# Interface mutations in a minibinder against a Chromatiales PilZ domain-containing protein

The starting design was a 76-residue helical minibinder, modelled with its second and third helices lying against the β-strands and adjoining loops of a PilZ domain-containing protein from Chromatiales. All structures and binding outcomes described here were predicted, with no experimental measurements behind them.

Target sequence: MHKRAYDRFSPPSTMEVVDKLSGSTLGVLINISKAGFMMLSEGNCPEAGDIHQVQLIDPDSGEPDVSVGATCLWNDEANARHSYWSGFQIIDISPEDQAKLDNYLQLLERSPQGNL

Starting binder sequence: SMSAEELLEFIDELIAIAREHPDHPDYGAAMRQLERIEHEIKTNELTERQLAVLELMLDQLDAFIDSFVAEAEAAQ

Predicted complex (target, then binder):
Amino acid sequence: MHKRAYDRFSPPSTMEVVDKLSGSTLGVLINISKAGFMMLSEGNCPEAGDIHQVQLIDPDSGEPDVSVGATCLWNDEANARHSYWSGFQIIDISPEDQAKLDNYLQLLERSPQGNL
Amino acid sequence: SMSAEELLEFIDELIAIAREHPDHPDYGAAMRQLERIEHEIKTNELTERQLAVLELMLDQLDAFIDSFVAEAEAAQ
Repeated sequence: MHKRAYDRFSPPSTMEVVDKLSGSTLGVLINISKAGFMMLSEGNCPEAGDIHQVQLIDPDSGEPDVSVGATCLWNDEANARHSYWSGFQIIDISPEDQAKLDNYLQLLERSPQGNL
Repeated sequence: SMSAEELLEFIDELIAIAREHPDHPDYGAAMRQLERIEHEIKTNELTERQLAVLELMLDQLDAFIDSFVAEAEAAQ
């Protein structure tokens, strides 16, 4: 069994991926690590190679609220109609947002893994 | 960071796990992506940076497939 480069976590509550420039929700966060995340989207499929400035946020509580630059690595059709899986690499993050992400991942580590 | 051979072994492990859940609605997406990455590694000479990106993709697919296992256990 190979050891992952970064621990991965599934959020215990719904997190959204929001395009910071348009304010539009791109999709729902599915899992996240220090290096990247997966998203499920409806209607639009991110193109591999596209760069997005996004906000990772719980829409109900407003926290955590983490801003990152990310590039789409891959996408595929999900089972639900007009839905798409996509994976992203985080390529840009401020020191302030890095601290927020690190804190969030630490909180997720204390929750049951893989319950989604 | 993992070598190309180590990544292929990781892919084989992920495929084996995914095949235990062939009725999962996202089984096809997982298998397509695993097979795409496998093909890329087998048909190209990749830099260390490219291999690191593929490793990140496999880490994401590993977490994705872990949810298949967790869902199956919860349904019992």

Helix 3 ran across target Leu73, Trp74, Met38 and Trp85 and formed salt bridges with target Arg4. Helix 2 faced target Trp74 to Asp76, the loop before it reached target Asn79 and Trp85, and binder Met2 and Phe10 rested against target His2. Each variant was made from, and compared with, the current lead, initially the starting design. All mutations were in the binder.

## p.Asp26Met

Binder Asp26, in the loop before helix 2, lay against target Trp85 and hydrogen-bonded to it. Our model estimated that p.Asp26Met diminished binding, and the mutation was dropped. The variant could not be placed reliably, but methionine is a poor hydrogen-bond acceptor and probably gave up the bond to the indole.

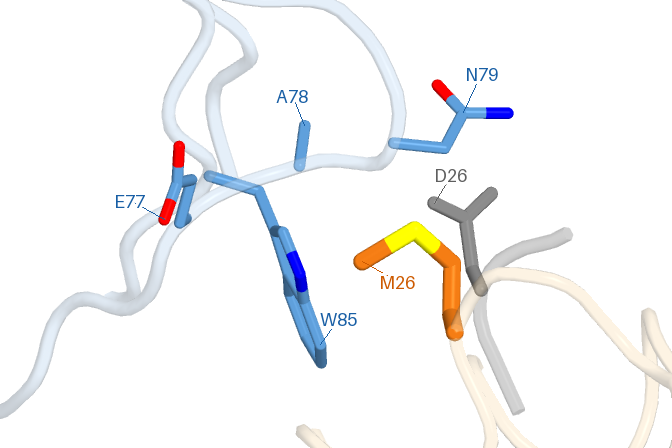
The p.Asp26Met site, with the old side chain in gray, the new one in orange, and target Glu77, Ala78, Asn79 and Trp85 in blue. Throughout, dashed lines are the polar contacts of just the one model drawn; the discussion ignores those that don't recur across predictions.

## p.Gln33Asn

On helix 2, binder Gln33 touched target Trp74 and hydrogen-bonded to target Asp76 and the Asn75 backbone. The predicted affinity conferred by p.Gln33Asn trailed that of the current lead. Its binding geometry was uncertain. Asparagine keeps the amide but is one methylene shorter, so it may have fallen short of these partners.

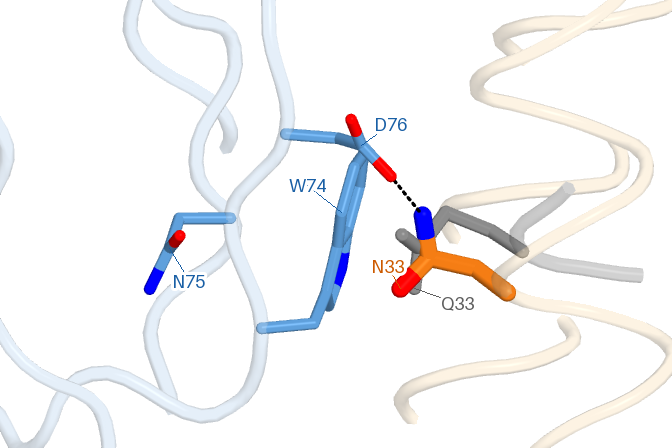
The p.Gln33Asn site with target Trp74, Asn75 and Asp76.

## p.Leu61Tyr

Binder Leu61, on helix 3, rested against target Trp74. The p.Leu61Tyr variant was predicted to bind the target far more weakly than the current lead. No dependable complex emerged; a plausible explanation is that the large, rigid phenol ring did not fit beside the indole.

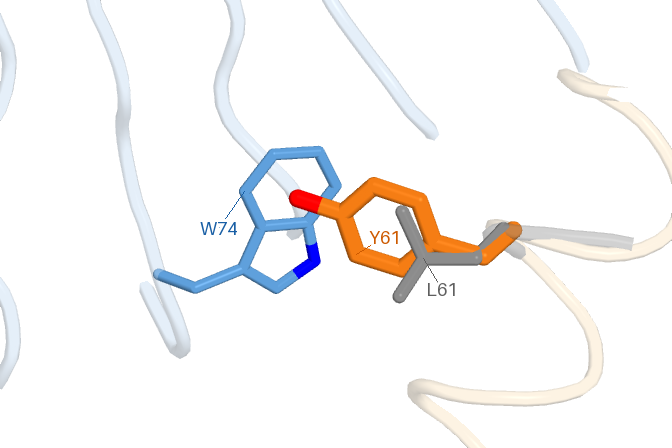
The p.Leu61Tyr variant overlaid on the earlier design's pose, with target Trp74.

## p.Leu61Ile

The p.Leu61Ile mutation replaced the same leucine beside target Trp74 with its β-branched isomer. This variant showed essentially unchanged binding in the model and was not adopted. Ile61 only grazed Trp74, suggesting that an aliphatic side chain of the same volume could serve even with little direct contact.

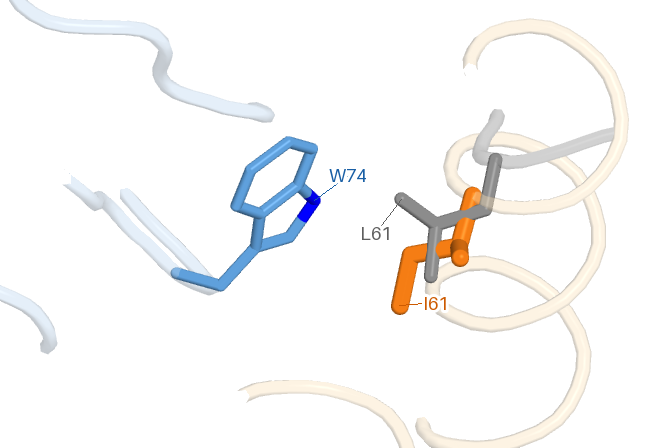
The p.Leu61Ile site with target Trp74.

## p.Leu56Gln

Binder Leu56, on helix 3, sat among target Ala35, Leu73 and Gln89. Our model estimated that p.Leu56Gln greatly diminished binding. The new contacts could not be assigned with confidence. An amide in this largely nonpolar patch would probably have shed water without gaining enough hydrogen bonds in return.

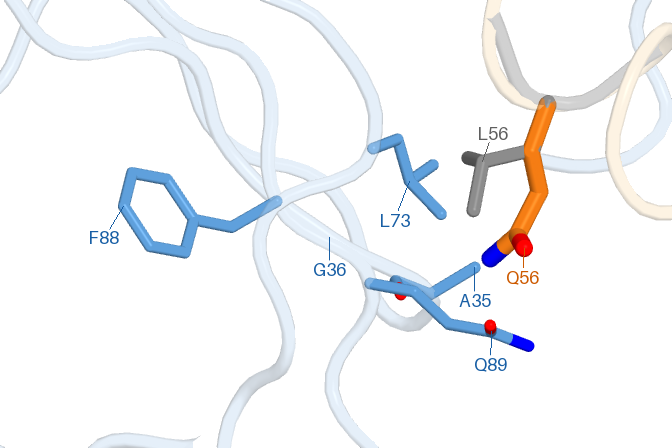
The p.Leu56Gln variant overlaid on the earlier design's pose, with target Ala35, Gly36, Leu73, Phe88 and Gln89.

## p.Ala29Lys

The methyl group of binder Ala29, on helix 2, lay against target Asp76. The computed affinity conferred by p.Ala29Lys fell far below that of the current lead, and the model gave no trustworthy placement. Although lysine can pair with aspartate, this close approach probably left too little room for a long side chain.

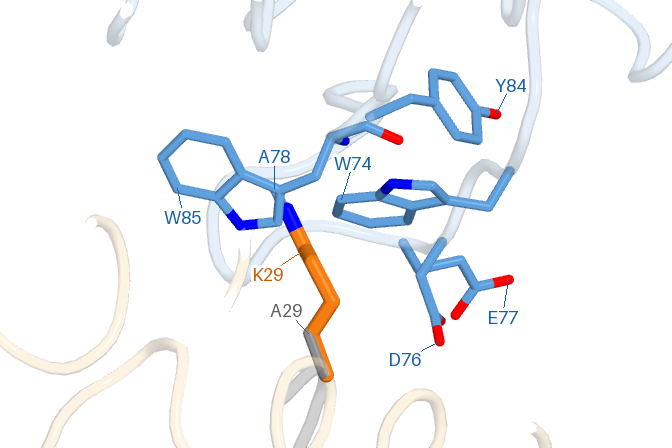
The p.Ala29Lys variant overlaid on the earlier design's pose, with target Trp74, Asp76, Glu77, Ala78, Tyr84 and Trp85.

## p.Gln60Leu

Binder Gln60, on helix 3, contacted target Met38 and Gly87 and hydrogen-bonded to target Trp74 and the backbones of Phe37 and Phe88. The p.Gln60Leu variant was expected to bind much more weakly than the current lead. Its orientation remained unresolved. Leucine cannot form those hydrogen bonds, and its branched tip may have fitted poorly against the strands.

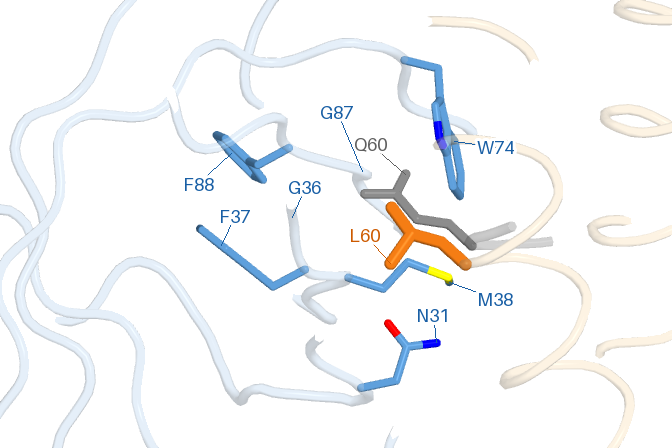
The p.Gln60Leu site with target Asn31, Gly36, Phe37, Met38, Trp74, Gly87 and Phe88.

## p.Gln60Glu

With p.Gln60Glu, the amide that bonded to the target backbone became a carboxylate of nearly the same shape. The variant showed far poorer predicted binding and lacked a well-defined binding mode. Glutamate cannot donate hydrogen bonds to backbone carbonyls, and burying its charge was probably costly as well.

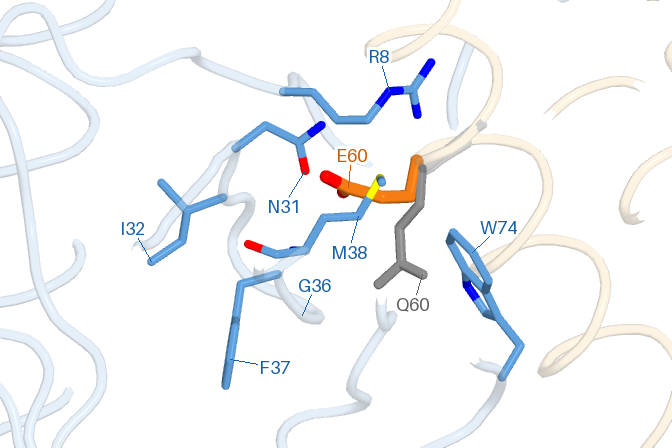
The p.Gln60Glu variant overlaid on the earlier design's pose, with target Arg8, Asn31, Ile32, Gly36, Phe37, Met38 and Trp74.

## p.Val53Tyr

Binder Val53, on helix 3, made only glancing contact with target Leu73 and Gln89. Our model estimated that p.Val53Tyr sharply reduced binding. No reliable structure was available to explain this, though the ring may have crowded the neighbouring strands. A light contact need not mean that there is space to fill.

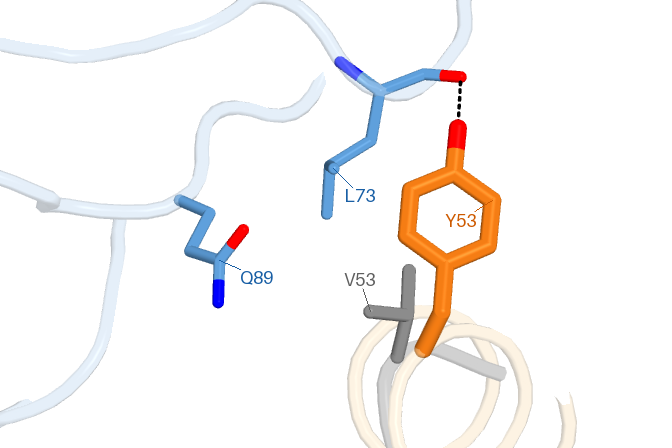
The p.Val53Tyr site with target Leu73 and Gln89.

## p.Asp59Arg

Binder Asp59, on helix 3, lay against target Arg4 and hydrogen-bonded to the backbone of target Ala5. The modelled affinity conferred by p.Asp59Arg trailed that of the current lead. The arrangement of the complex was uncertain, but the reversal probably removed the backbone bond and brought a positive charge close to target Arg4 and Arg8.

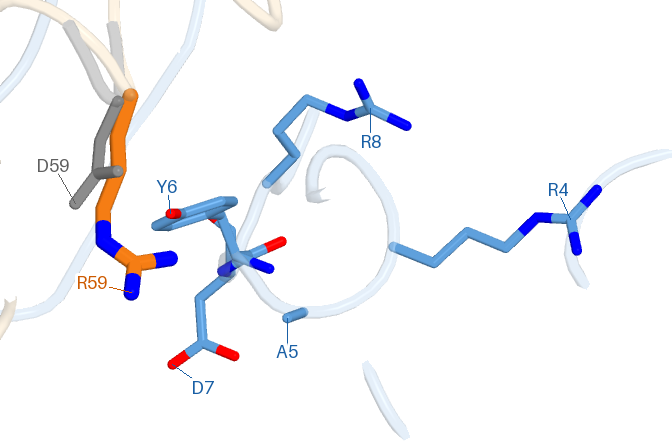
The p.Asp59Arg site with target Arg4, Ala5, Tyr6, Asp7 and Arg8.

## p.Asp26Glu

The p.Asp26Glu mutation added a methylene to the loop aspartate that touched and hydrogen-bonded to target Trp85. The variant was predicted to bind the target better and became the current lead. Glu26 kept the Trp85 interactions, gained contact with target Ala78 and Asn79, and hydrogen-bonded to the Asn79 backbone. Since methionine had fared worse here, the benefit probably required both the extra reach and the carboxylate.

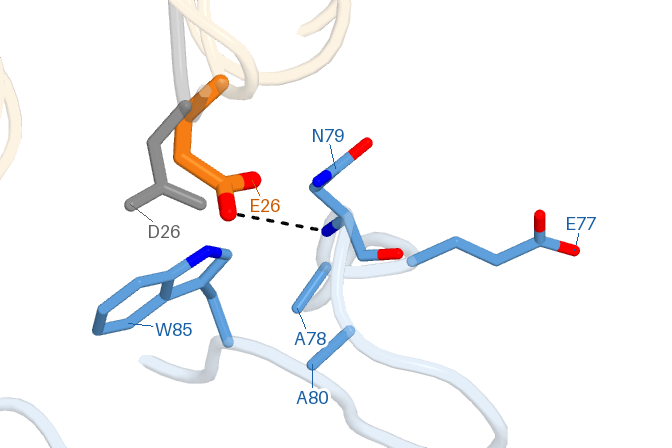
The p.Asp26Glu site with target Glu77, Ala78, Asn79, Ala80 and Trp85.

## p.Gln60Met on the p.Asp26Glu background

In the current lead, binder Gln60 contacted target Arg8, Met38 and Gly87 and retained its hydrogen bonds to Trp74 and the Phe37 and Phe88 backbones. The p.Gln60Met variant showed much poorer computed binding. Met60 settled against target Gly36, Gly87 and Phe88 without hydrogen bonds, and in this background the new packing apparently did not compensate.

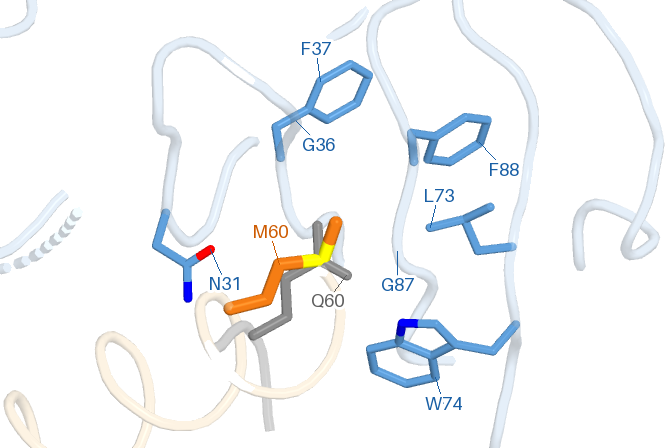
The p.Gln60Met site with target Asn31, Gly36, Phe37, Leu73, Trp74, Gly87 and Phe88.

## p.Phe64Lys

Binder Phe64, on helix 3, covered target Met38 and Trp85. Our model estimated that p.Phe64Lys severely weakened binding, and it could not position the variant with confidence. A flexible, charged side chain was probably a poor substitute for a flat ring on this hydrophobic surface.

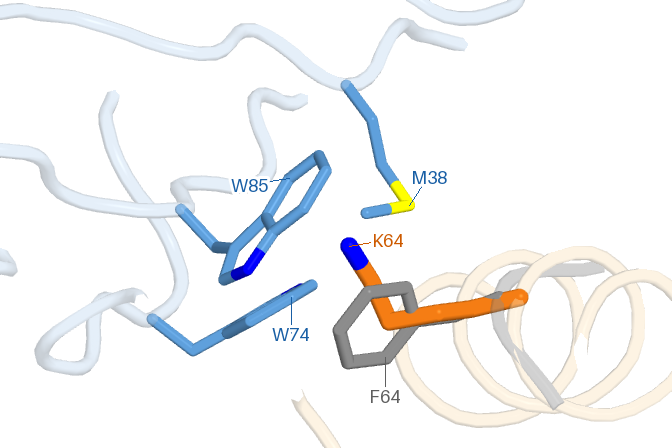
The p.Phe64Lys variant overlaid on the earlier design's pose, with target Met38, Trp74 and Trp85.

## p.Leu61Val

The p.Leu61Val mutation shortened the helix 3 side chain that rested on target Trp74. Its predicted affinity lagged far behind that of the current lead. Val61 made no persistent contact with the target, and binder Gln33 lost its hydrogen bonds to target Asp76 and the Asn75 backbone. Given the tolerance of isoleucine, the volume at position 61 may have helped hold neighbouring helix 2 in place.

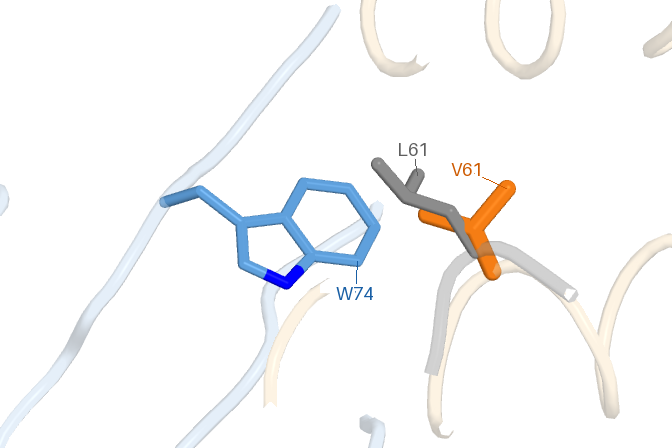
The p.Leu61Val site with target Trp74.

## p.Leu61Phe

With p.Leu61Phe, a nonpolar ring replaced the leucine next to target Trp74. This variant was expected to bind far more weakly than the current lead, and its placement was unreliable. Phenylalanine lacks the tyrosine hydroxyl, so their shared outcome pointed to ring size or shape as the likely problem.

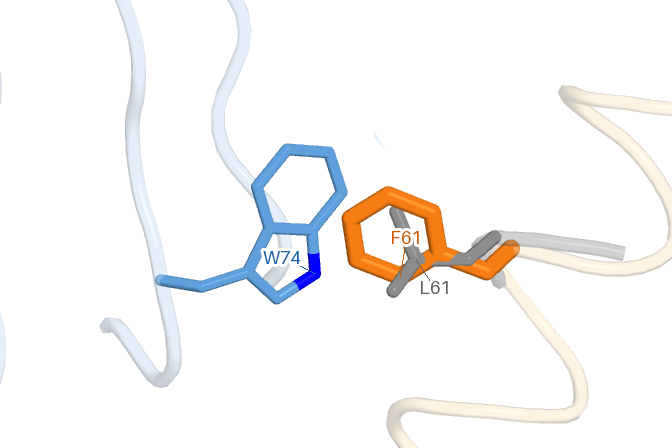
The p.Leu61Phe variant overlaid on the earlier design's pose, with target Trp74.

## p.Met57Val

Binder Met57, on helix 3, lay across target Leu73 and Trp74. The p.Met57Val variant showed better predicted binding, making p.Asp26Glu/p.Met57Val the current lead. Val57 touched the same residues, so the contacts alone did not explain the gain. A compact side chain may have fitted more closely or lost less flexibility on binding.

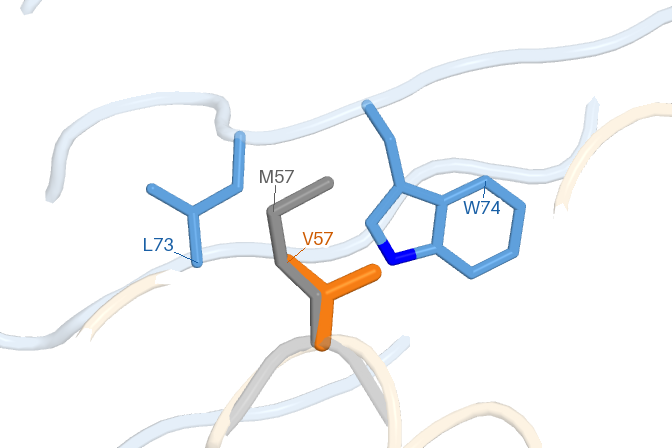
The p.Met57Val site with target Leu73 and Trp74.

## p.Gln60Met on the p.Asp26Glu/p.Met57Val background

Binder Gln60 still contacted target Arg8, Met38 and Gly87 and hydrogen-bonded to Trp74 and the Phe88 backbone. Our model estimated that p.Gln60Met left binding about unchanged, and glutamine was retained. Met60 lay against target Arg8, Trp74, Gly87 and Phe88.

The contrast with the earlier methionine result suggested a dependence on position 57, one helical turn away. The smaller Val57 may have let Met60 reach Trp74. Glutamine also no longer bonded to target Phe37 in this background, so there may have been less to lose.

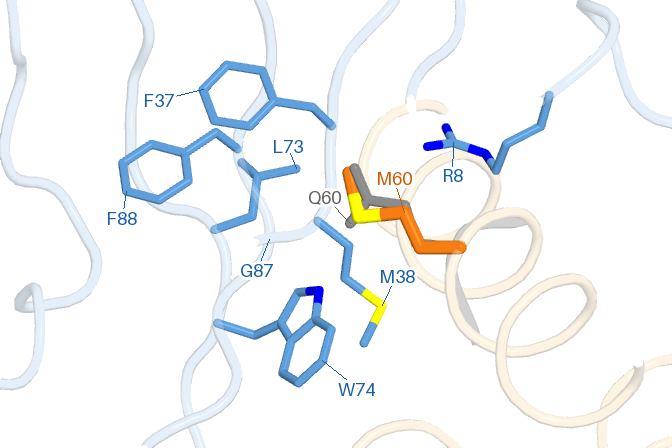
The p.Gln60Met site with target Arg8, Phe37, Met38, Leu73, Trp74, Gly87 and Phe88.

## The p.Asp26Glu/p.Met57Val design

The best design overall was p.Asp26Glu/p.Met57Val. It was predicted to bind far better than the starting design, and its interface was modelled with confidence.

Final binder sequence: SMSAEELLEFIDELIAIAREHPDHPEYGAAMRQLERIEHEIKTNELTERQLAVLELVLDQLDAFIDSFVAEAEAAQ

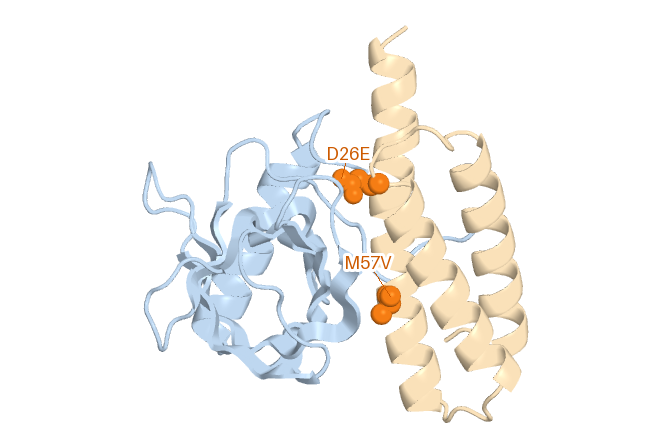
The whole p.Asp26Glu/p.Met57Val complex, with the target in pale blue, the binder in pale orange and the mutated side chains as orange spheres.

## What the predictions favored

Along binder helix 3, the predictions favored hydrophobic side chains closely matched in size to the target's strand surface. These were valine at 53 and leucine at 56 against target Leu73, valine at 57 against Leu73 and Trp74, leucine or isoleucine at 61 beside Trp74, and phenylalanine at 64 over Met38 and Trp85. They disfavored tyrosine at 53, aromatic rings or valine at 61, glutamine at 56 and lysine at 64.

At the binder's polar positions, the predictions favored hydrogen-bonding groups with enough reach to meet the target backbone: glutamate at 26 and glutamine at 33 and 60. Methionine at 26, asparagine at 33, and leucine or glutamate at 60 were unfavorable, and methionine matched glutamine at 60 only alongside Val57.

Near target Arg4, the predictions favored aspartate over arginine at binder position 59. Binder Asp62 and Asp66 formed salt bridges with Arg4, as binder Arg32 did with target Asp76, although these positions were not varied. Opposite charge alone was not enough: at binder position 29, directly against Asp76, the predictions strongly favored a small alanine over lysine.